Reading a minibinder's interface with a CAP domain

The surface covered by the binder was an exposed strand with flanking helices and loops, on a CAP domain-containing protein from Pacificibacter. The binder had 87 residues. All structures here were predicted, and every binding outcome was calculated from them rather than measured.

Target sequence: MLKKTLMGLCAALSLTACQSQTGVGFAQPVPVQVGGVNTAVAAEGEVLAAVNAERASYGLQPLVYNGLLTRAARAHVEDMVRTGIFSHTGSNGGTAADRARHVGYQYCIVGENISMGHASIQAAVQGWMASKGHRDNILNRRFNEIGIGIGEGGRYVTDFGSRC

Starting binder: MKLKIEEIVLELGKDNVSLSVKLIDEDTGKKLFMSGKLIEAGSDKDPLKDYKENALEFVEEFIDDNDVEATVEEKDGKKTITLKEIE

At the start, the binder's third strand paired with the target backbone between Val110 and Met116. Its second strand lay beside target His134, and its helix faced target Lys132 and Asp136. Each step mutated the best design so far, called the template, and was compared with it. Mutations always refer to the binder, and the target residues discussed are numbered 86 and above.

Step 1. Consider S18D/E57D, which was predicted to weaken binding greatly. Glu57, on the binder's helix, had formed a salt bridge with target Lys132, which the shorter aspartate only grazed. Position 18, on the second strand, stayed at the fringe of target His88. Lost reach to the lysine may explain the decline, despite new backbone hydrogen bonds elsewhere.

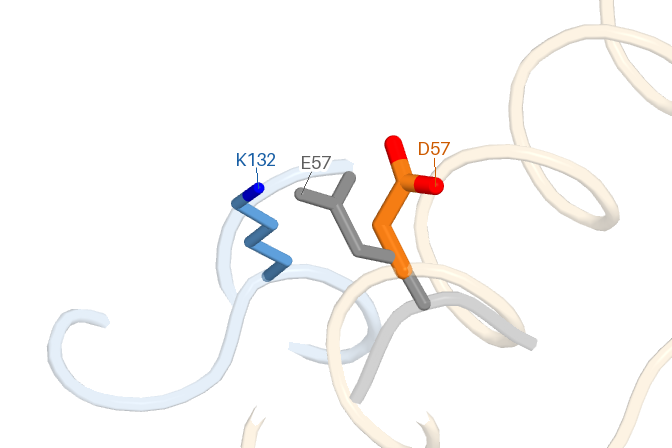
E57D beside target Lys132, with the old side chain gray, the new one orange and target residues blue. Here and below, any dashes link polar atoms that lie close in one sampled model; the description keeps to bonds found in a majority of the models.

Step 2. With L32Y/E40R/A55H, predicted affinity went sharply down. Tyr32 kept the leucine's contacts with target Gly117 and His118, and His55 settled against Gly133. In the loop after the third strand, Arg40 gave up the glutamate's contact with target Ile109 and its salt bridge to Arg142. Placing a positive charge near that arginine was a plausible cost.

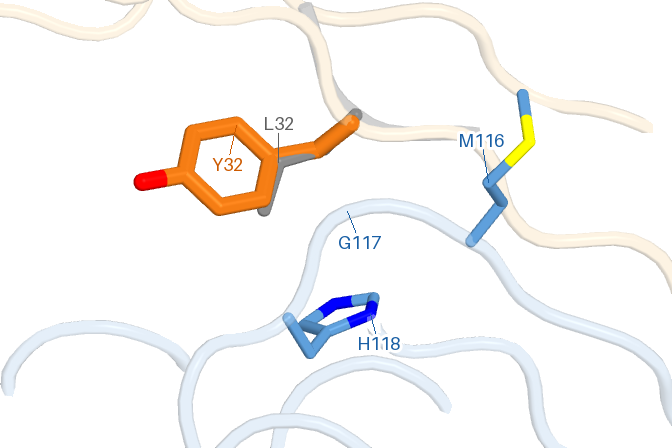
L32Y near target Met116, Gly117 and His118, with the old binder laid onto the new pose.

Step 3. F33D/I39F was computed to be highly unfavorable against this target. Both sites lay on the pairing strand, where Phe33 had touched target Phe86 and Met116, and Ile39 had touched Ala97. The variant could not be placed reliably, so a charge beside nonpolar residues and an oversized ring remained only possible causes.

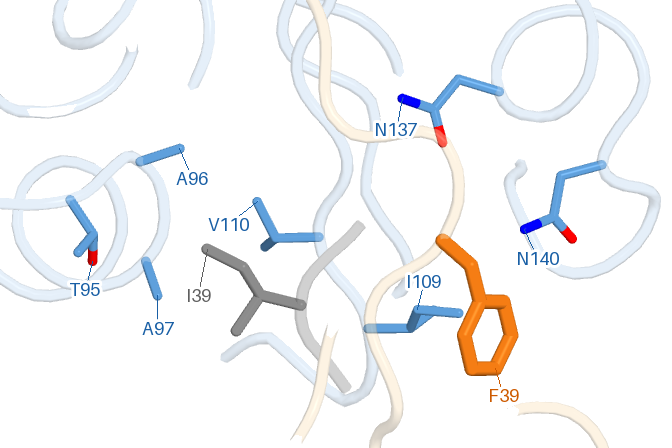
I39F laid onto the template's pose, near target Ala96, Ala97 and Val110.

Step 4. The change L38Q/A41N/N54E was modelled as destabilizing for binding. Gln38 gained a hydrogen bond to target Asn137 but lost the leucine's contact with Ile109, while Asn41 kept the alanine's contacts. Glu54 replaced a hydrogen bond to target Asp136 with a close approach of like charges. Repulsion and poorer nonpolar packing may both have contributed.

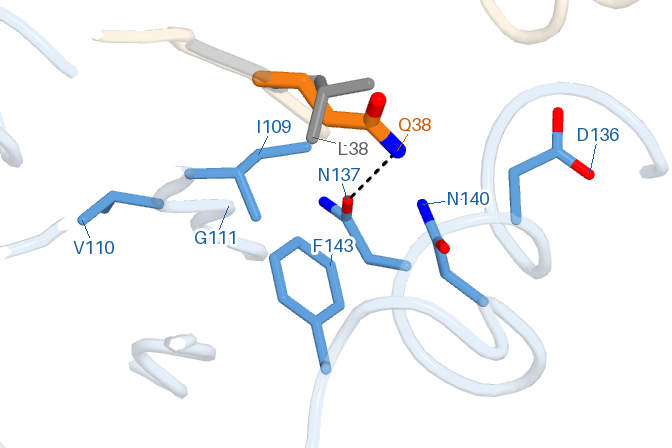
L38Q among target Ile109, Asn137 and Phe143.

Step 5. Consider M34Q/N54F, which was expected to worsen binding. Gln34 touched target His118, Gly127 and Trp128 as methionine had, but put a polar amide against aromatic neighbors. Phe54 made no lasting contact, forfeiting the hydrogen bond to Asp136, and binder Leu19 lost its packing against Gly133 and His134. Any of these could have mattered.

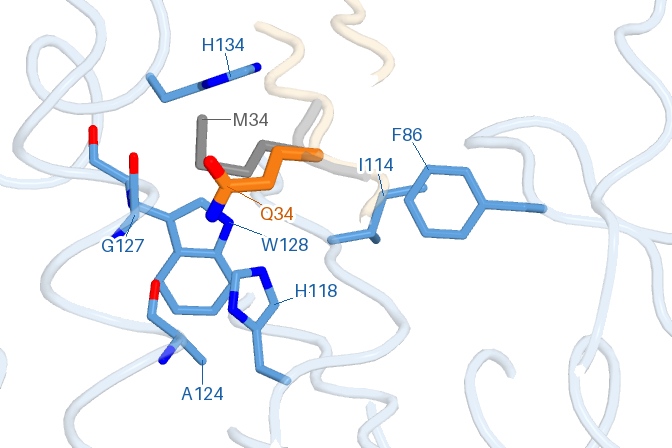
M34Q near target His118, Gly127 and Trp128, with the old binder laid onto the new pose.

Step 6. With S18E/F33S, predicted affinity went up. Glu18 rested against target His88, which serine had only brushed, presumably because glutamate is longer. Ser33 lost side-chain contact with Met116 but still touched Phe86 and kept the backbone hydrogen bond to Met116, so strand pairing did not need a ring here. Both mutations entered the template.

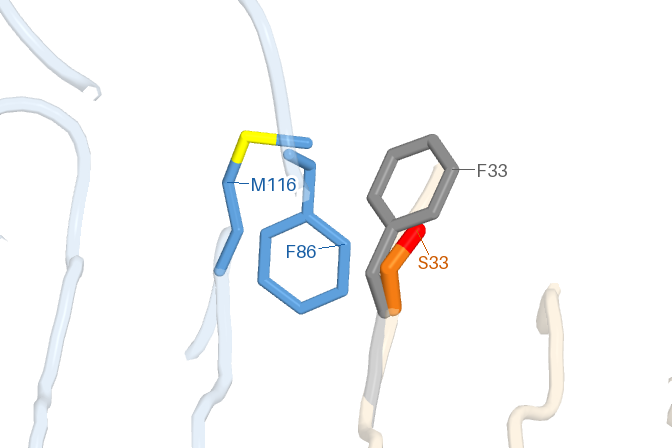
F33S beside target Phe86 and Met116.

Step 7. L19S/L32F/D50P was computed to be strongly unfavorable. Ser19 kept its backbone hydrogen bond to target His134 but lost the leucine's packing there and at Gly133. Phe32 touched Gly117 but no longer His118. Pro50 removed a marginal contact with Asp136 and, lacking a backbone NH, may have strained the binder's helix.

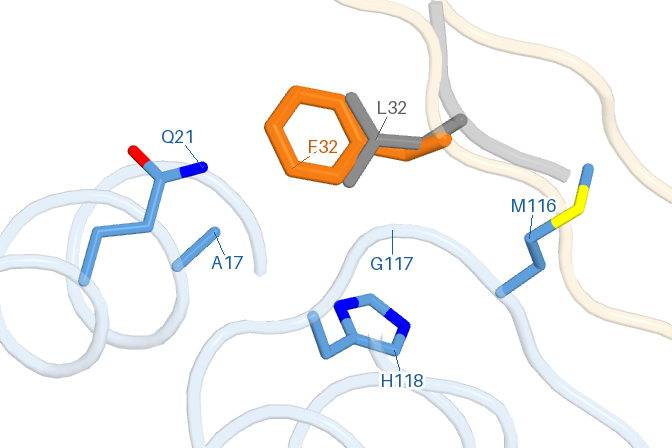
L32F near target Met116, Gly117 and His118, with the old binder laid onto the new pose.

Step 8. The change K37Q/P47L/Y51S was modelled as roughly neutral for binding, and the template stayed. Gln37 preserved the lysine's contact with target His88 and its backbone bonds to Glu112 and Asn137. Leu47 touched Ile109 and Arg142 as proline had. Ser51 exchanged the tyrosine's packing and its bond to the Gly133 backbone for a hydrogen bond to Asp136, perhaps an even trade.

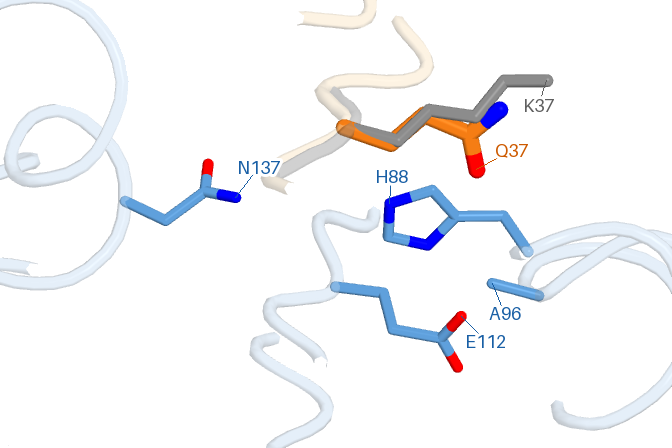
K37Q near target His88, Glu112 and Asn137.

Step 9. Consider G36D/I39M/Y51E, which was predicted to worsen binding substantially. Asp36, midway along the pairing strand, pressed against target Asn113 and His134, and Met39 extended its contacts to Ala96 and Val110. Glu51 bonded to Asn140 but left Gly133 and Asp136. New carboxylates near target Glu112 and Asp136 may have been costly, and the binder's loop also lost a backbone bond to Cys108.

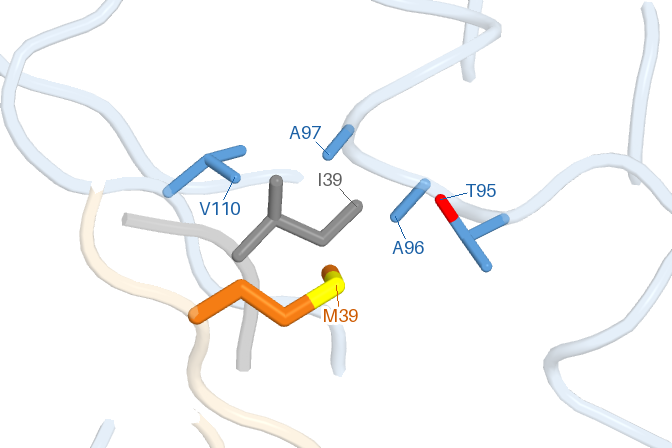
I39M near target Ala96, Ala97 and Val110.

Step 10. With K37L/P47E/F58E, predicted affinity rose. Leu37 kept the lysine's contacts, and Glu47 added target Asn140 to Ile109 and Arg142. Phe58 had simply leaned on target Ser131, whereas Glu58 hydrogen-bonded to it and to the backbone of Lys132 and Gly133. A carboxylate suits the exposed NH groups typical of a helix's first turn, which may explain part of the gain. All three mutations were carried forward.

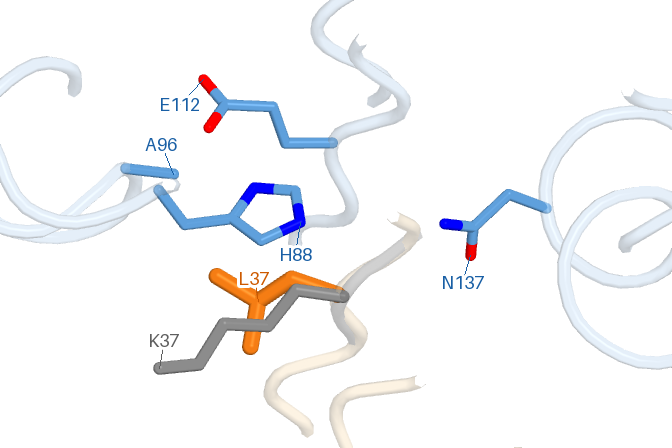
K37L near target His88, Glu112 and Asn137.

Step 11. I39Q/E47I was computed to be unfavorable. Gln39 kept the backbone pairing with target Val110 but lost the isoleucine's packing against Ala97 and Val110. Ile47 lost contact with Asn140 and removed a negative charge beside Arg142. Each site plausibly received the other's preferred chemistry.

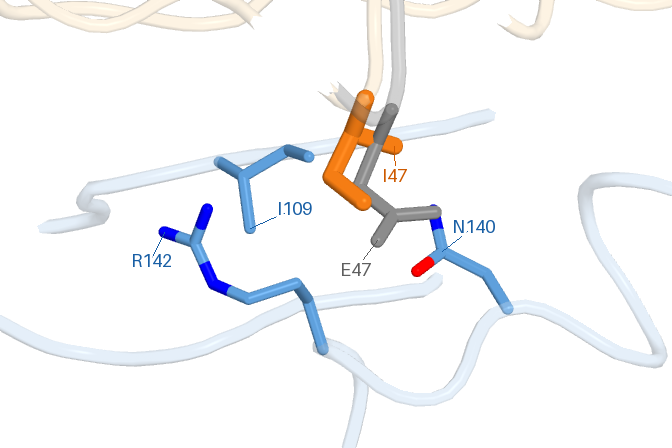
E47I near target Ile109, Asn140 and Arg142.

Step 12. The change L19D/K30N was modelled as severely destabilizing for binding. Leu19 had covered target Gly133 and His134, and Lys30 had hydrogen-bonded to the Gly117 backbone. Aspartate is hard to bury and asparagine has less reach than lysine, but no dependable arrangement of the complex emerged to test either explanation.

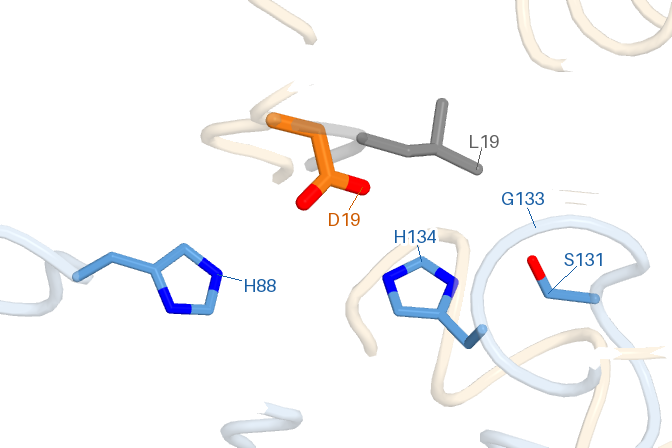
L19D laid onto the template's pose, near target Gly133 and His134.

Step 13. Consider L19F/E58F, which was expected to reduce binding. Phe19 reproduced the leucine's contacts. Restoring Phe58 left contact with target Lys132 but erased the hydrogen bonds to Ser131 and the adjoining backbone, and binder Glu61 lost its salt bridge to Lys132. This supported, without isolating, the value of Glu58.

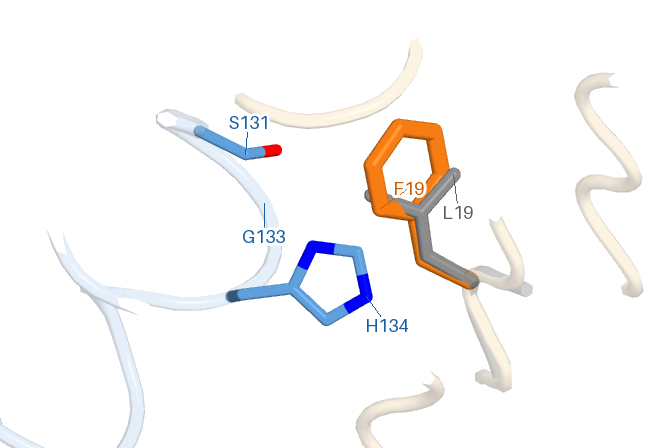
L19F beside target Ser131, Gly133 and His134.

Step 14. With G36Q/A41L, predicted affinity fell steeply. Gly36 had made backbone hydrogen bonds to target His88 and His134, and Ala41 had paired with Cys108. Larger side chains might have crowded the strand and its following loop, although the variant's placement was too uncertain to show this.

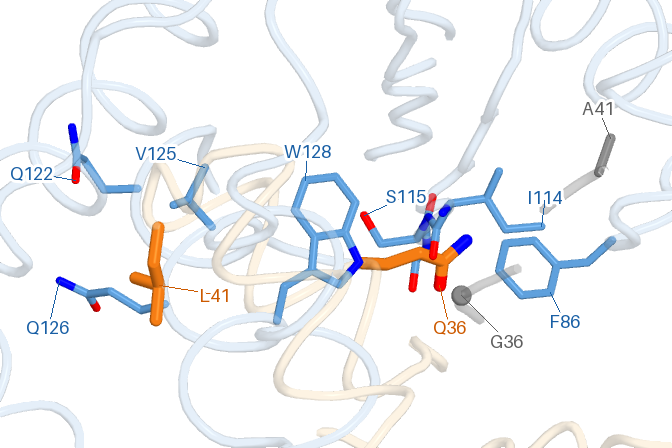
G36Q/A41L laid onto the template's pose, with target Phe86, Ile114, Met116 and Trp128 drawn.

Step 15. I39M/E61W was computed to be very unfavorable. Met39 retained contact with target Ala97 and the backbone pairing, but lost the isoleucine's packing against Val110. Trp61 gave up the salt bridge to Lys132 and found no stable partner. As in step 1, a large decline accompanied the loss of a salt bridge to this lysine.

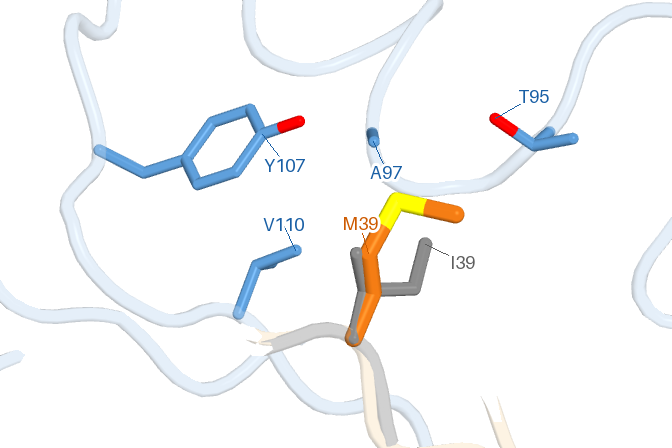
I39M near target Ala97, Tyr107 and Val110.

Step 16. The change G36T/L38F was modelled as stabilizing for binding. Thr36 kept the glycine's backbone bonds, added hydrogen bonds to target Asn113 and Asn137, and nestled against Gly133 and His134. Its compact, uncharged side chain apparently fitted this polar site. Phe38 covered Ile109 and Phe143 as leucine had. Elsewhere, binder Glu47 gained a salt bridge to Arg142 and Tyr51 bonded to Asn137, while Leu19 lost its contacts. Both mutations joined the template.

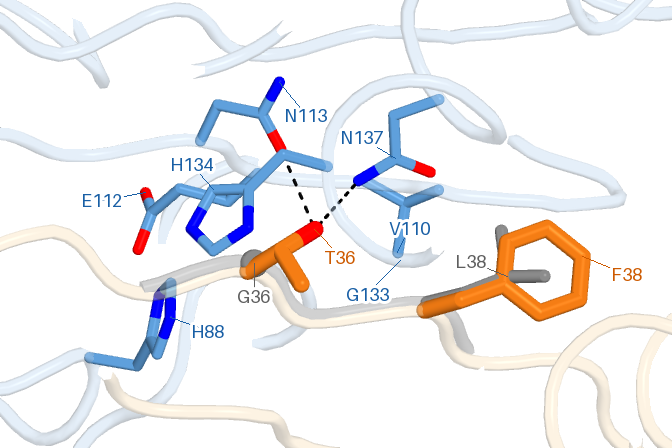
G36T/L38F near target His88, Asn113, His134 and Asn137.

Step 17. Consider L32I/E40Q, which was predicted to leave binding about the same. Ile32 preserved the contacts with target Gly117 and His118. Gln40 still touched Ile109 but lost the salt bridge to Arg142, which therefore seemed dispensable, perhaps because binder Glu47 lay near the same arginine. The template was unchanged.

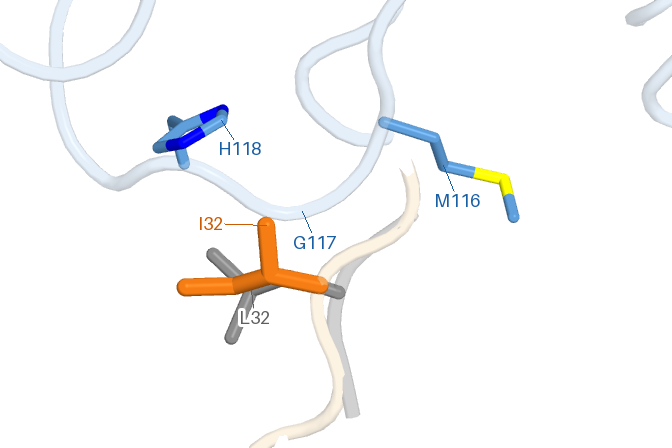
L32I beside target Met116, Gly117 and His118.

Step 18. With L32V/T36K/N54H, predicted affinity dropped. The shorter Val32 lost target Gly117, whereas His54 kept the hydrogen bond to Asp136. Lys36 bonded to the Gly133 backbone but gave up the threonine's bonds to Asn113, Asn137 and His134. Binder Ser35 also lost backbone bonds, suggesting that the long side chain disturbed the strand.

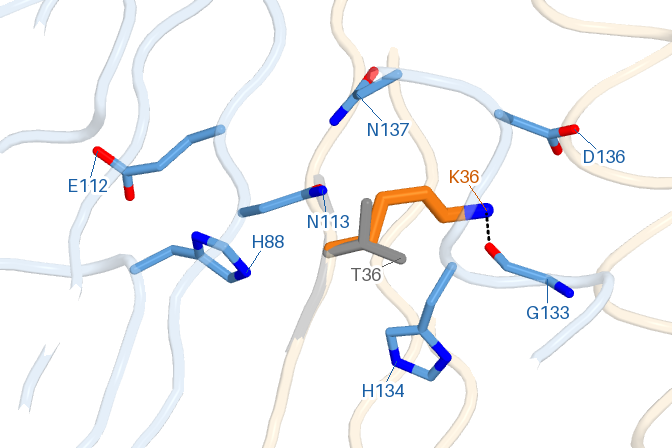
T36K among target His88, Asn113, Gly133, His134 and Asn137.

The best design came from step 16 and carried S18E/F33S/T36 in place of glycine, together with K37L/L38F/P47E/F58E. Its predicted binding was far better than the starting design's, and its interface was modelled with confidence.

Final binder: MKLKIEEIVLELGKDNVELSVKLIDEDTGKKLSMSTLFIEAGSDKDELKDYKENALEEVEEFIDDNDVEATVEEKDGKKTITLKEIE

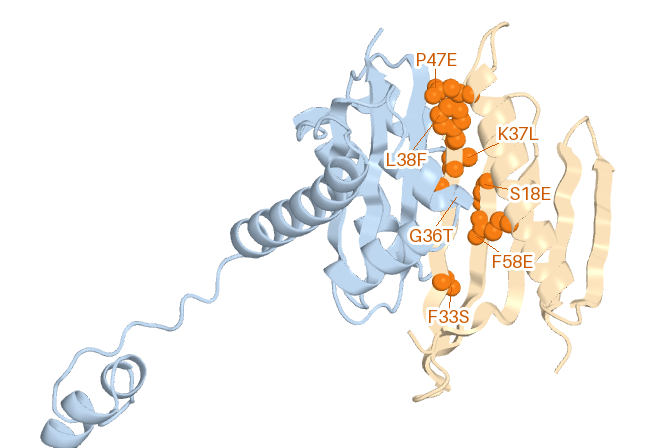
The final complex, with the target pale blue, the binder pale orange and side chains differing from the start as orange spheres.

Because mutations always came in groups, the preferences of this target remain inferences. The predictions favored a binder strand, positions 33 to 39, paired with the target backbone from Val110 to Met116. Along it, they favored compact, polar Thr36 facing target Asn113 and Asn137, and nonpolar residues at 34, 38 and 39 facing Trp128, Phe143 and Val110, respectively. Leucine or isoleucine suited position 32, serine sufficed at 33, and 37 accepted varied side chains. On the neighboring strand, Glu18 reached target His88.

On the binder's helix, the predictions favored glutamates at 57 and 61 for target Lys132, at 58 for Ser131 and the adjoining backbone, and at 47 for Arg142, with an uncharged hydrogen-bond donor at 54 for Asp136. They argued against long or charged residues at 36, aromatic rings at 32, arginine at 40, carboxylates beside target Asp136, and shortening or removing the acidic side chains that reached Lys132.